# Minibinder edits along the basic loops of a MobA/MobL protein

An arginine on a target loop sits at the centre of this site, touched by both the first and third helices of the starting binder. The target is a bacterial MobA/MobL domain-containing protein, and the binder is a 66-residue minibinder. All structures and binding outcomes here are computed, with nothing measured.

Target sequence: MASYHLSIKNGKRGSAANHAAYIARVGKYGACLDTPDLVALEHGNLPEWANGDPLYFFKMSDAGERANGAAYRELEIALPSELTQEQQQELAREFVGQVIGPRPYLLALHSPTAALGGVPQDHMHAMFSDRMPDGIERPPESFFSRFNPIHPELGGCKKSSGGKDRGELKGVLMAIREDFAELQNKHLKKYGHPARVDHRSNRDRGIETDAERHLGSGGIKSMTAQEKERYKENRKGLRQAVA

Starting binder: MLEKIHKALQVMEVPDFEEILEELKKIKKKYIKTKEDLKLFMTFLEAFMDDMEFDNDQKNEIKSTF

A model of the two together, with the target as the first chain:
Amino acid sequence: MASYHLSIKNGKRGSAANHAAYIARVGKYGACLDTPDLVALEHGNLPEWANGDPLYFFKMSDAGERANGAAYRELEIALPSELTQEQQQELAREFVGQVIGPRPYLLALHSPTAALGGVPQDHMHAMFSDRMPDGIERPPESFFSRFNPIHPELGGCKKSSGGKDRGELKGVLMAIREDFAELQNKHLKKYGHPARVDHRSNRDRGIETDAERHLGSGGIKSMTAQEKERYKENRKGLRQAVA
Amino acid sequence: MLEKIHKALQVMEVPDFEEILEELKKIKKKYIKTKEDLKLFMTFLEAFMDDMEFDNDQKNEIKSTF
């Protein structure tokens, strides 16, 4: 039966820079490159202050985002092995444009050693922020501040959506899976391969995690006094460091 | 009035929903005197709830309070 992996994940505050380094295979994650698996690395929609550096962007996201929101979100998708790596990049790039849109992102394609049975297990990781660049130049300490609906220049970038309950998140995931299946079949047909028909289940195949449903209020309400104090100190430290 | 409401929301670092609700009540009581003030407050409140990523139940509870 169908067995492709597709998930959307929300990253805790403080984890975005490390995760970006992980998917980009930099620092300690690139030190042992006996059999490198990084096929492609792309980024887009970064604000000017990031100077083309997605790792720095996500470092500042860790510092600037509040406890109620994720420091990053991630799409992880298995890519069709029928396509060459260049063709897989074409598919991934188009899909990122459709789903992530104008949001700042880091896209990595990995080609790990083939699984049992010799079939390649190529995957894309698209790591992104929910902040929507709007053409207003902002420094990093302003970019992640709260949106001002009357004078946008006095606040941060608007987030693309509010929190969702479990039913809405399932609906979003189903729509993304359907969009990927359609796009995958478009690219398979383009390069002379049969279409796949196994995207139709909205059932969790064990790759969806509980963390996808509890981004906002759960994290805020469940904080201990110590966690609240650390959160407040991190916010104060950010303002002092950037001043 | 706009700057006062915006600044109060910007400096709110309270992470707990119940504490957030109480702080919002204080902001309303302190700054909102007229129907026009309330209209401005509700506009900022909607953007604030989106920024906080509140779900529909949380948004409805806040809206029903004000």

Each round makes one edit to the reference, meaning the best design so far.

## Helices 1 and 3 and the loop after helix 1

Round 1 tries Q10D, which is predicted to be very harmful. Binder Gln10, in helix 1, lies against that central arginine, target Arg146, and hydrogen-bonds to its backbone, while its own backbone bonds to target Arg66. With the shorter, charged aspartate, the binder cannot be placed reliably, so no new contacts explain the loss.

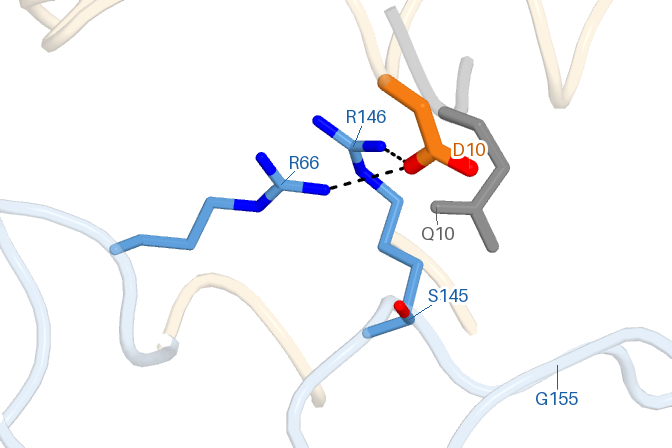
Q10D, with the old side chain in gray, the new one in orange, and target Arg66, Ser145 and Arg146 in blue. Here and below, any dashes link polar atoms that lie close in one sampled model; the text follows the consensus of the predictions, so the two can differ.

In round 2, D16V is predicted to be harmless. Binder Asp16, in the loop after helix 1, rests against target Lys228, whereas valine finds no lasting partner. That contact appears dispensable, but without a gain the reference stays.

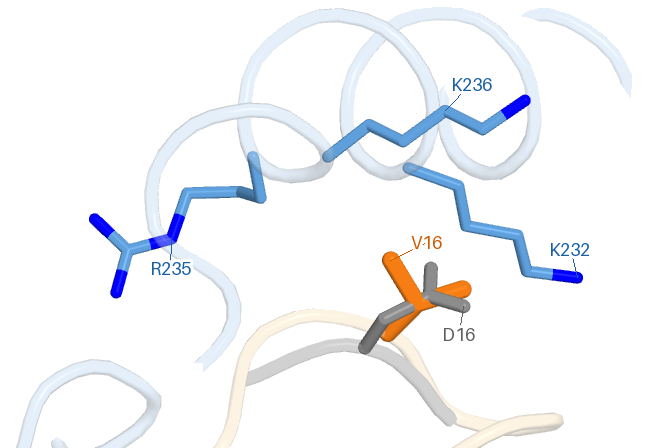
D16V near target Lys232, Arg235 and Lys236, with the old binder overlaid on the new pose.

Round 3, D51S, gives a far poorer predicted binder. From helix 3, binder Asp51 forms salt bridges with target Arg131 and Arg146, and its backbone hydrogen-bonds to target Lys159. The serine variant has no dependable binding mode, probably because a neutral hydroxyl cannot replace a carboxylate among arginines.

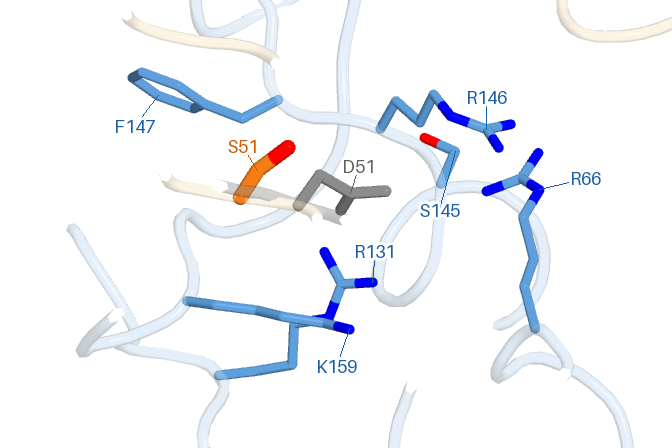
D51S overlaid on the earlier pose, with target Arg131, Arg146 and Lys159.

P15Q, in round 4, leaves predicted binding about the same. In the binder loop, Pro15 sits against target Met223, Lys228 and Tyr231. With glutamine the binder shifts, and the residue meets target Ala67 and Asn68 instead, apparently an even trade.

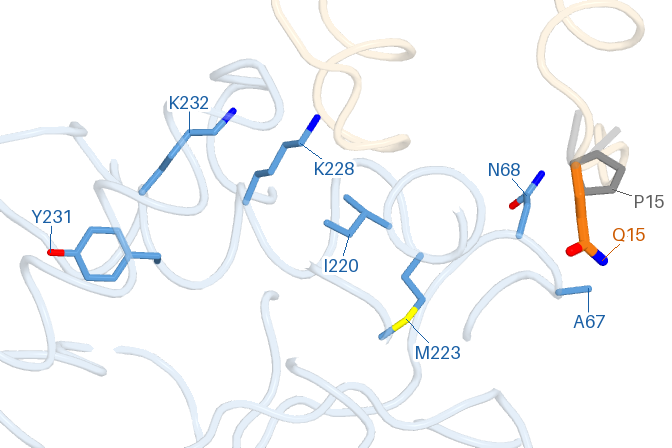
P15Q with target Ala67, Asn68, Met223, Lys228 and Tyr231.

Round 5 tries P15D, which is also predicted to be harmless. The binder again moves, exchanging the proline's contacts for a salt bridge to target Arg66 and hydrogen bonds to target Asn68. The backbone of binder Met52 also bonds to that arginine. These polar gains may only offset the lost packing, and the edit is not kept.

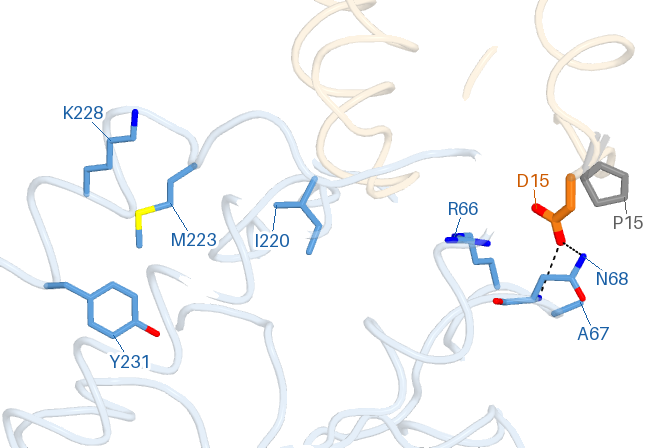
P15D with target Arg66, Asn68, Met223 and Tyr231.

## Facing the target loop from Arg146 to His151

Round 6, L2E, is predicted to boost binding. At the start of helix 1, binder Leu2 leans on target Ile150. Glutamate instead hydrogen-bonds to target His151, while binder Leu40 settles against the isoleucine. The design plausibly gains a polar bond while keeping that hydrophobic side chain covered, and it becomes the reference.

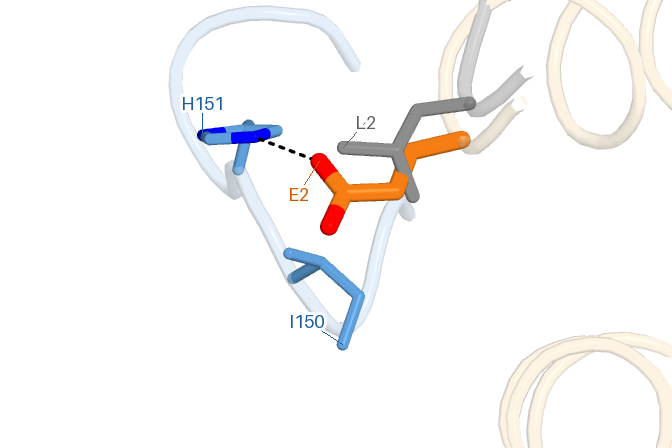
L2E beside target Ile150 and His151.

In round 7, D51Y is predicted to diminish binding sharply. No reliable complex emerges once binder Asp51 is replaced. Tyrosine is much bulkier, but since small serine also fares badly, the missing negative charge is the likelier shared cause.

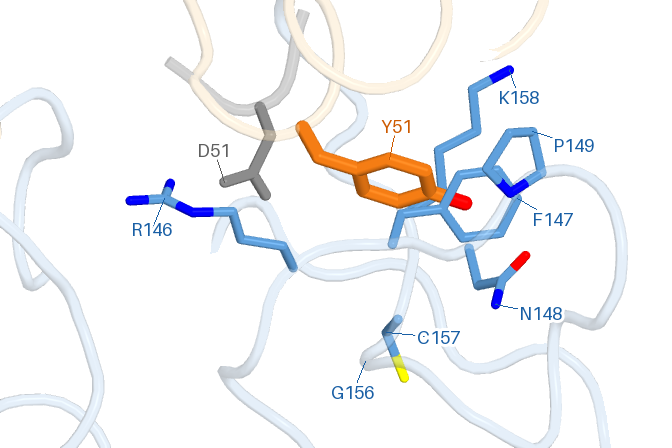
D51Y overlaid on the earlier pose, with target Arg146, Phe147, Asn148 and Pro149.

L9S, in round 8, makes a much poorer predicted binder. In the starting complex, binder Leu9 hydrogen-bonds to target Arg146 through its backbone. Serine could do that too, yet the variant's placement is uncertain. The leucine side chain may help hold helix 1 in position.

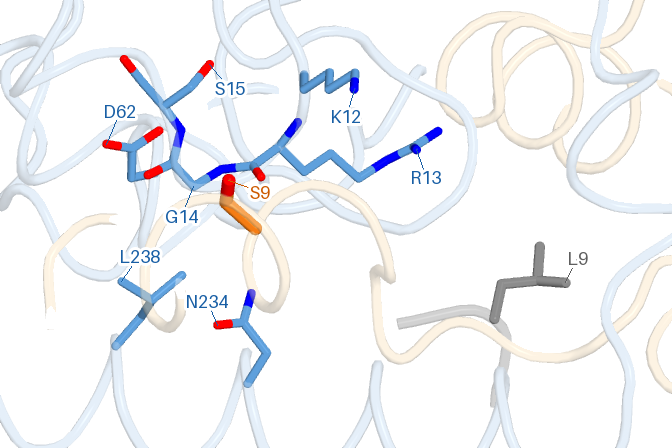
L9S overlaid on the earlier pose, with target Lys12, Arg13, Asp62, Asn234 and Leu238.

Round 9 brings M12E, predicted to be severely harmful. Binder Met12 likewise starts with a backbone bond to target Arg146, and the variant has no trustworthy pose. That contact does not explain the loss, though a charge here could disturb the binder's own hydrophobic packing.

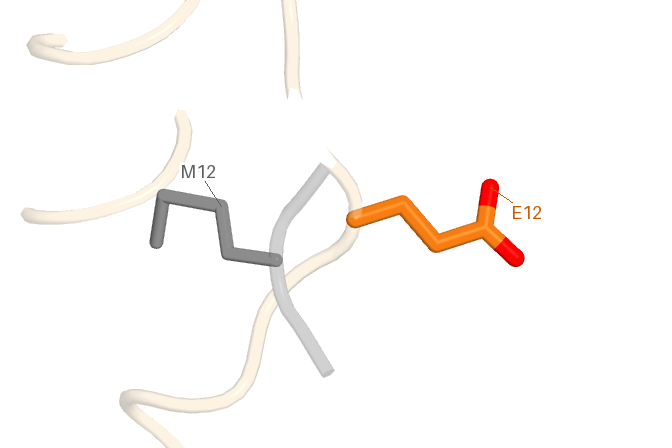
M12E overlaid on the earlier pose, with no target residue close enough to draw.

In round 10, T43K is predicted to be harmless. Binder Thr43, in helix 3, rests on target Pro149, while lysine only grazes that proline and neighbouring Ile150. Gains elsewhere, including a salt bridge from binder Asp16 to target Lys228, may compensate. The reference keeps threonine.

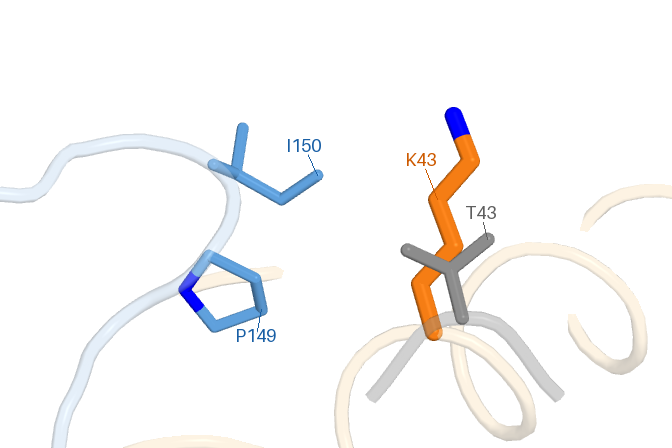
T43K beside target Pro149 and Ile150.

Round 11, E2R, is predicted to diminish binding greatly. The hydrogen bond from binder Glu2 to target His151 disappears, and arginine merely brushes target Ile150 and His151. A positive charge probably suits this basic site poorly, even though binder Gln10 gains a backbone bond to target Arg146.

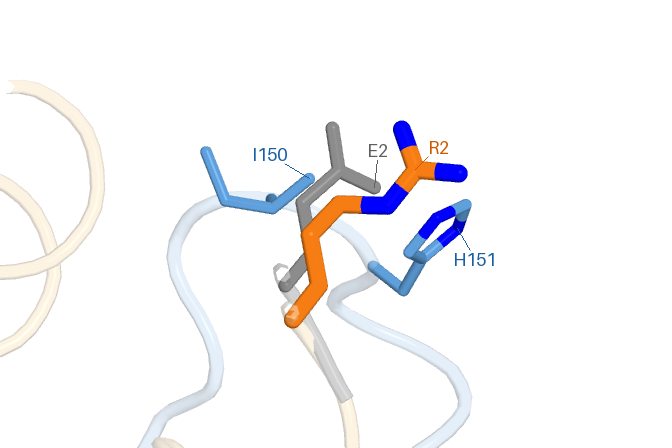
E2R beside target Ile150 and His151.

## Around target Arg66 and the C-terminal helices

Round 12 applies Q10D to the reference carrying L2E, and the result is a better predicted binder. Aspartate turns the glutamine's hydrogen bond with target Arg66 into a salt bridge, keeps the bond to the backbone of target Arg146, and lies against target Ser145. Binder Glu13 loses its own bridge to target Arg66. The edit is carried forward.

The new charge pairing may supply the gain, but it cannot be the whole story, because the same edit is predicted to be very harmful in round 1. Only L2E separates the two backgrounds, and the contacts do not show why it matters so much.

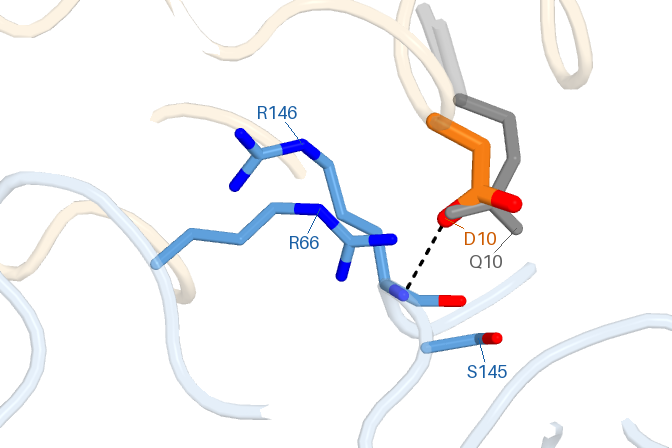
Q10D with target Arg66, Ser145 and Arg146.

E13W, in round 13, is predicted to be harmful. Binder Glu13, in helix 1, now forms a salt bridge with target Arg239. Tryptophan gives that up to lie against target Arg66. Aromatic rings can pair well with arginine, but here the charge seems worth more.

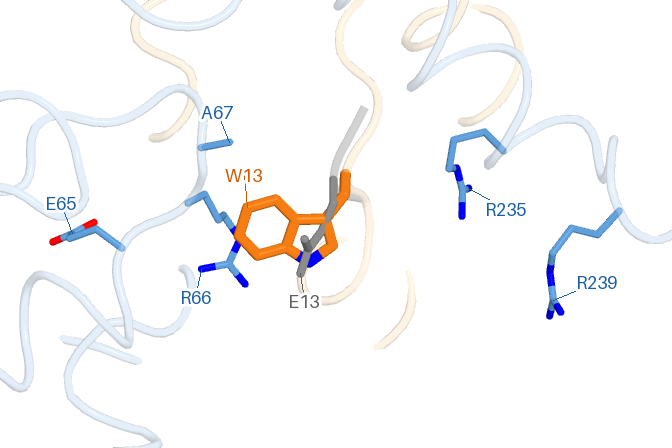
E13W with target Arg66, Arg235 and Arg239.

Round 14 tries P15M, which is predicted to be helpful. Binder Pro15 contacts target Ala67, Met223 and Tyr231, whereas methionine only skims target Asn68 and Ile220. The binder shifts, and its Asp10 gains a salt bridge to target Arg146 and contact with target Arg239. Binder Leu9 trades its backbone bond to target Arg146 for packing against it. Binder His6 leaves target Asn148, and the backbone of binder Asp10 releases target Arg66.

The benefit probably comes from this particular reseating of helix 1. Movement alone is not enough, since glutamine and aspartate here also shift the starting binder without a gain. P15M joins the reference.

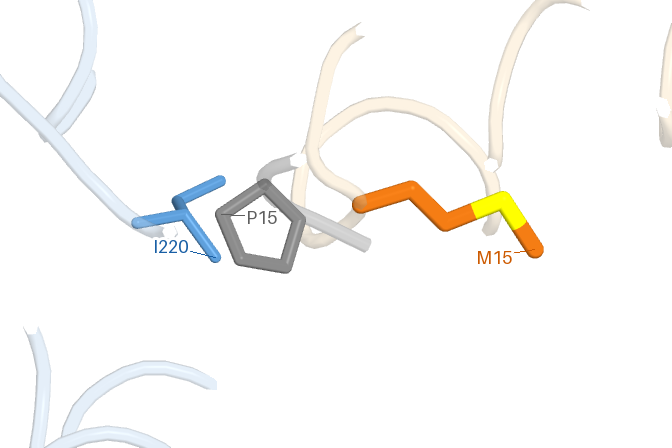
P15M near target Ile220, with the old binder overlaid on the new pose.

In round 15, L9E yields a far poorer predicted binder. Binder Leu9 now lies against target Arg146, so an acid might look attractive, but the variant finds no reliable pose. Together with serine's result, this suggests the position needs hydrophobic bulk, whether for the interface or for the fold.

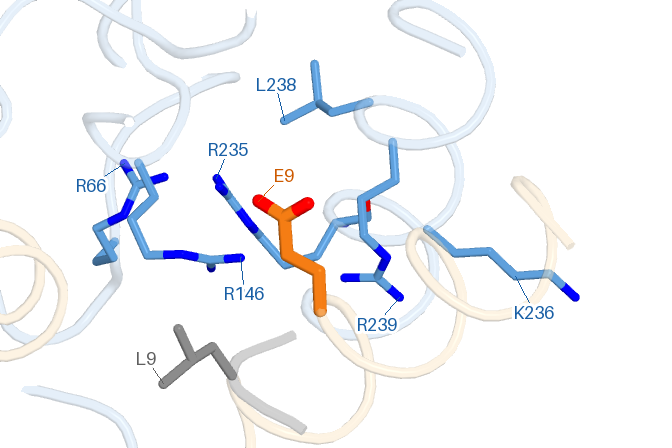
L9E overlaid on the earlier pose, with target Arg66, Arg146, Arg235 and Arg239.

## Along helix 3

Round 16, L40Y, is predicted to be harmless. Binder Leu40 is by now only in glancing contact with target Ile150, and tyrosine holds no steady contact. Target Asn148 gains hydrogen bonds from binder Glu2 and His6 but loses contact with binder Phe44, while binder Asp16 reaches target Lys221. These changes seem to balance, and leucine stays.

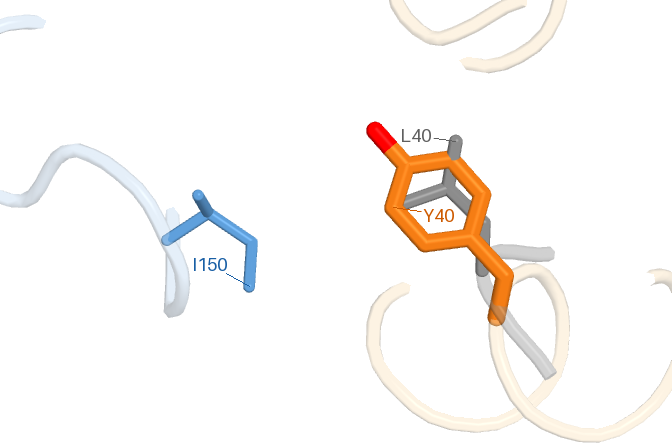
L40Y beside target Ile150.

In round 17, D51L is predicted to diminish binding drastically. In this reference, binder Asp51 bridges target Arg66 and Arg131 and lies against target Arg146. Leucine has a similar branched shape but no charge, and leaves no credible complex. As with serine and tyrosine, the lost carboxylate is the likely cause.

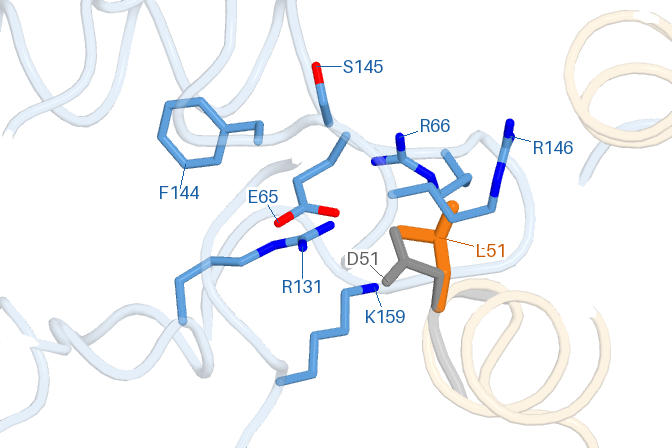
D51L overlaid on the earlier pose, with target Arg66, Arg131, Arg146 and Lys159.

## The whole interface

The best design is the round 14 variant, which carries L2E, Q10D and P15M. It is a far better predicted binder than the start, and its interface is modelled with confidence.

Final binder: MEEKIHKALDVMEVMDFEEILEELKKIKKKYIKTKEDLKLFMTFLEAFMDDMEFDNDQKNEIKSTF

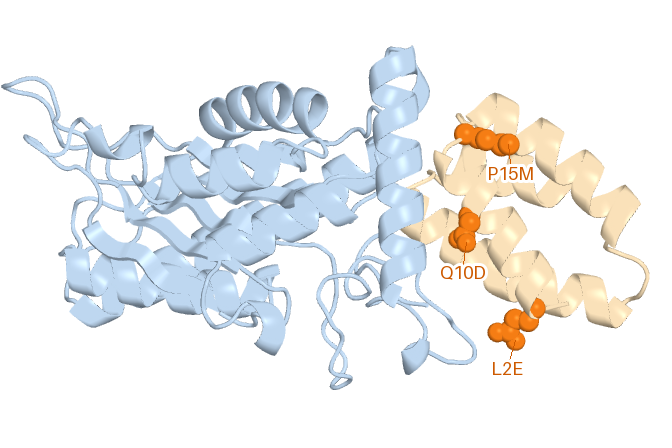
The final complex, with the target in pale blue, the binder in pale orange, and side chains that differ from the start as orange spheres.

The predictions favor acidic side chains facing target Arg66, Arg131, Arg146, Arg235 and Arg239. On the binder, that means aspartate at 51, glutamate at 13 and, with Glu2 present, aspartate at 10. They also prefer glutamate at 2 and methionine at 15, although neither holds a steady contact in the final model.

Alongside the acids, the predictions favor keeping binder Leu9 and Met12 hydrophobic. Binder Phe44, Ala47 and Phe48 cover the target loop from Arg146 to Ile150, and binder Glu53 bridges target Arg73 and Lys159, but no edit tests them. Binder positions 16, 40 and 43 tolerate the replacements tried.

For predicted binding, avoid removing the charge at binder position 51 or 13, placing arginine at 2, or making 9 or 12 polar. Even against such a basic surface, the value of an added acid depends on where it sits and on the rest of the binder.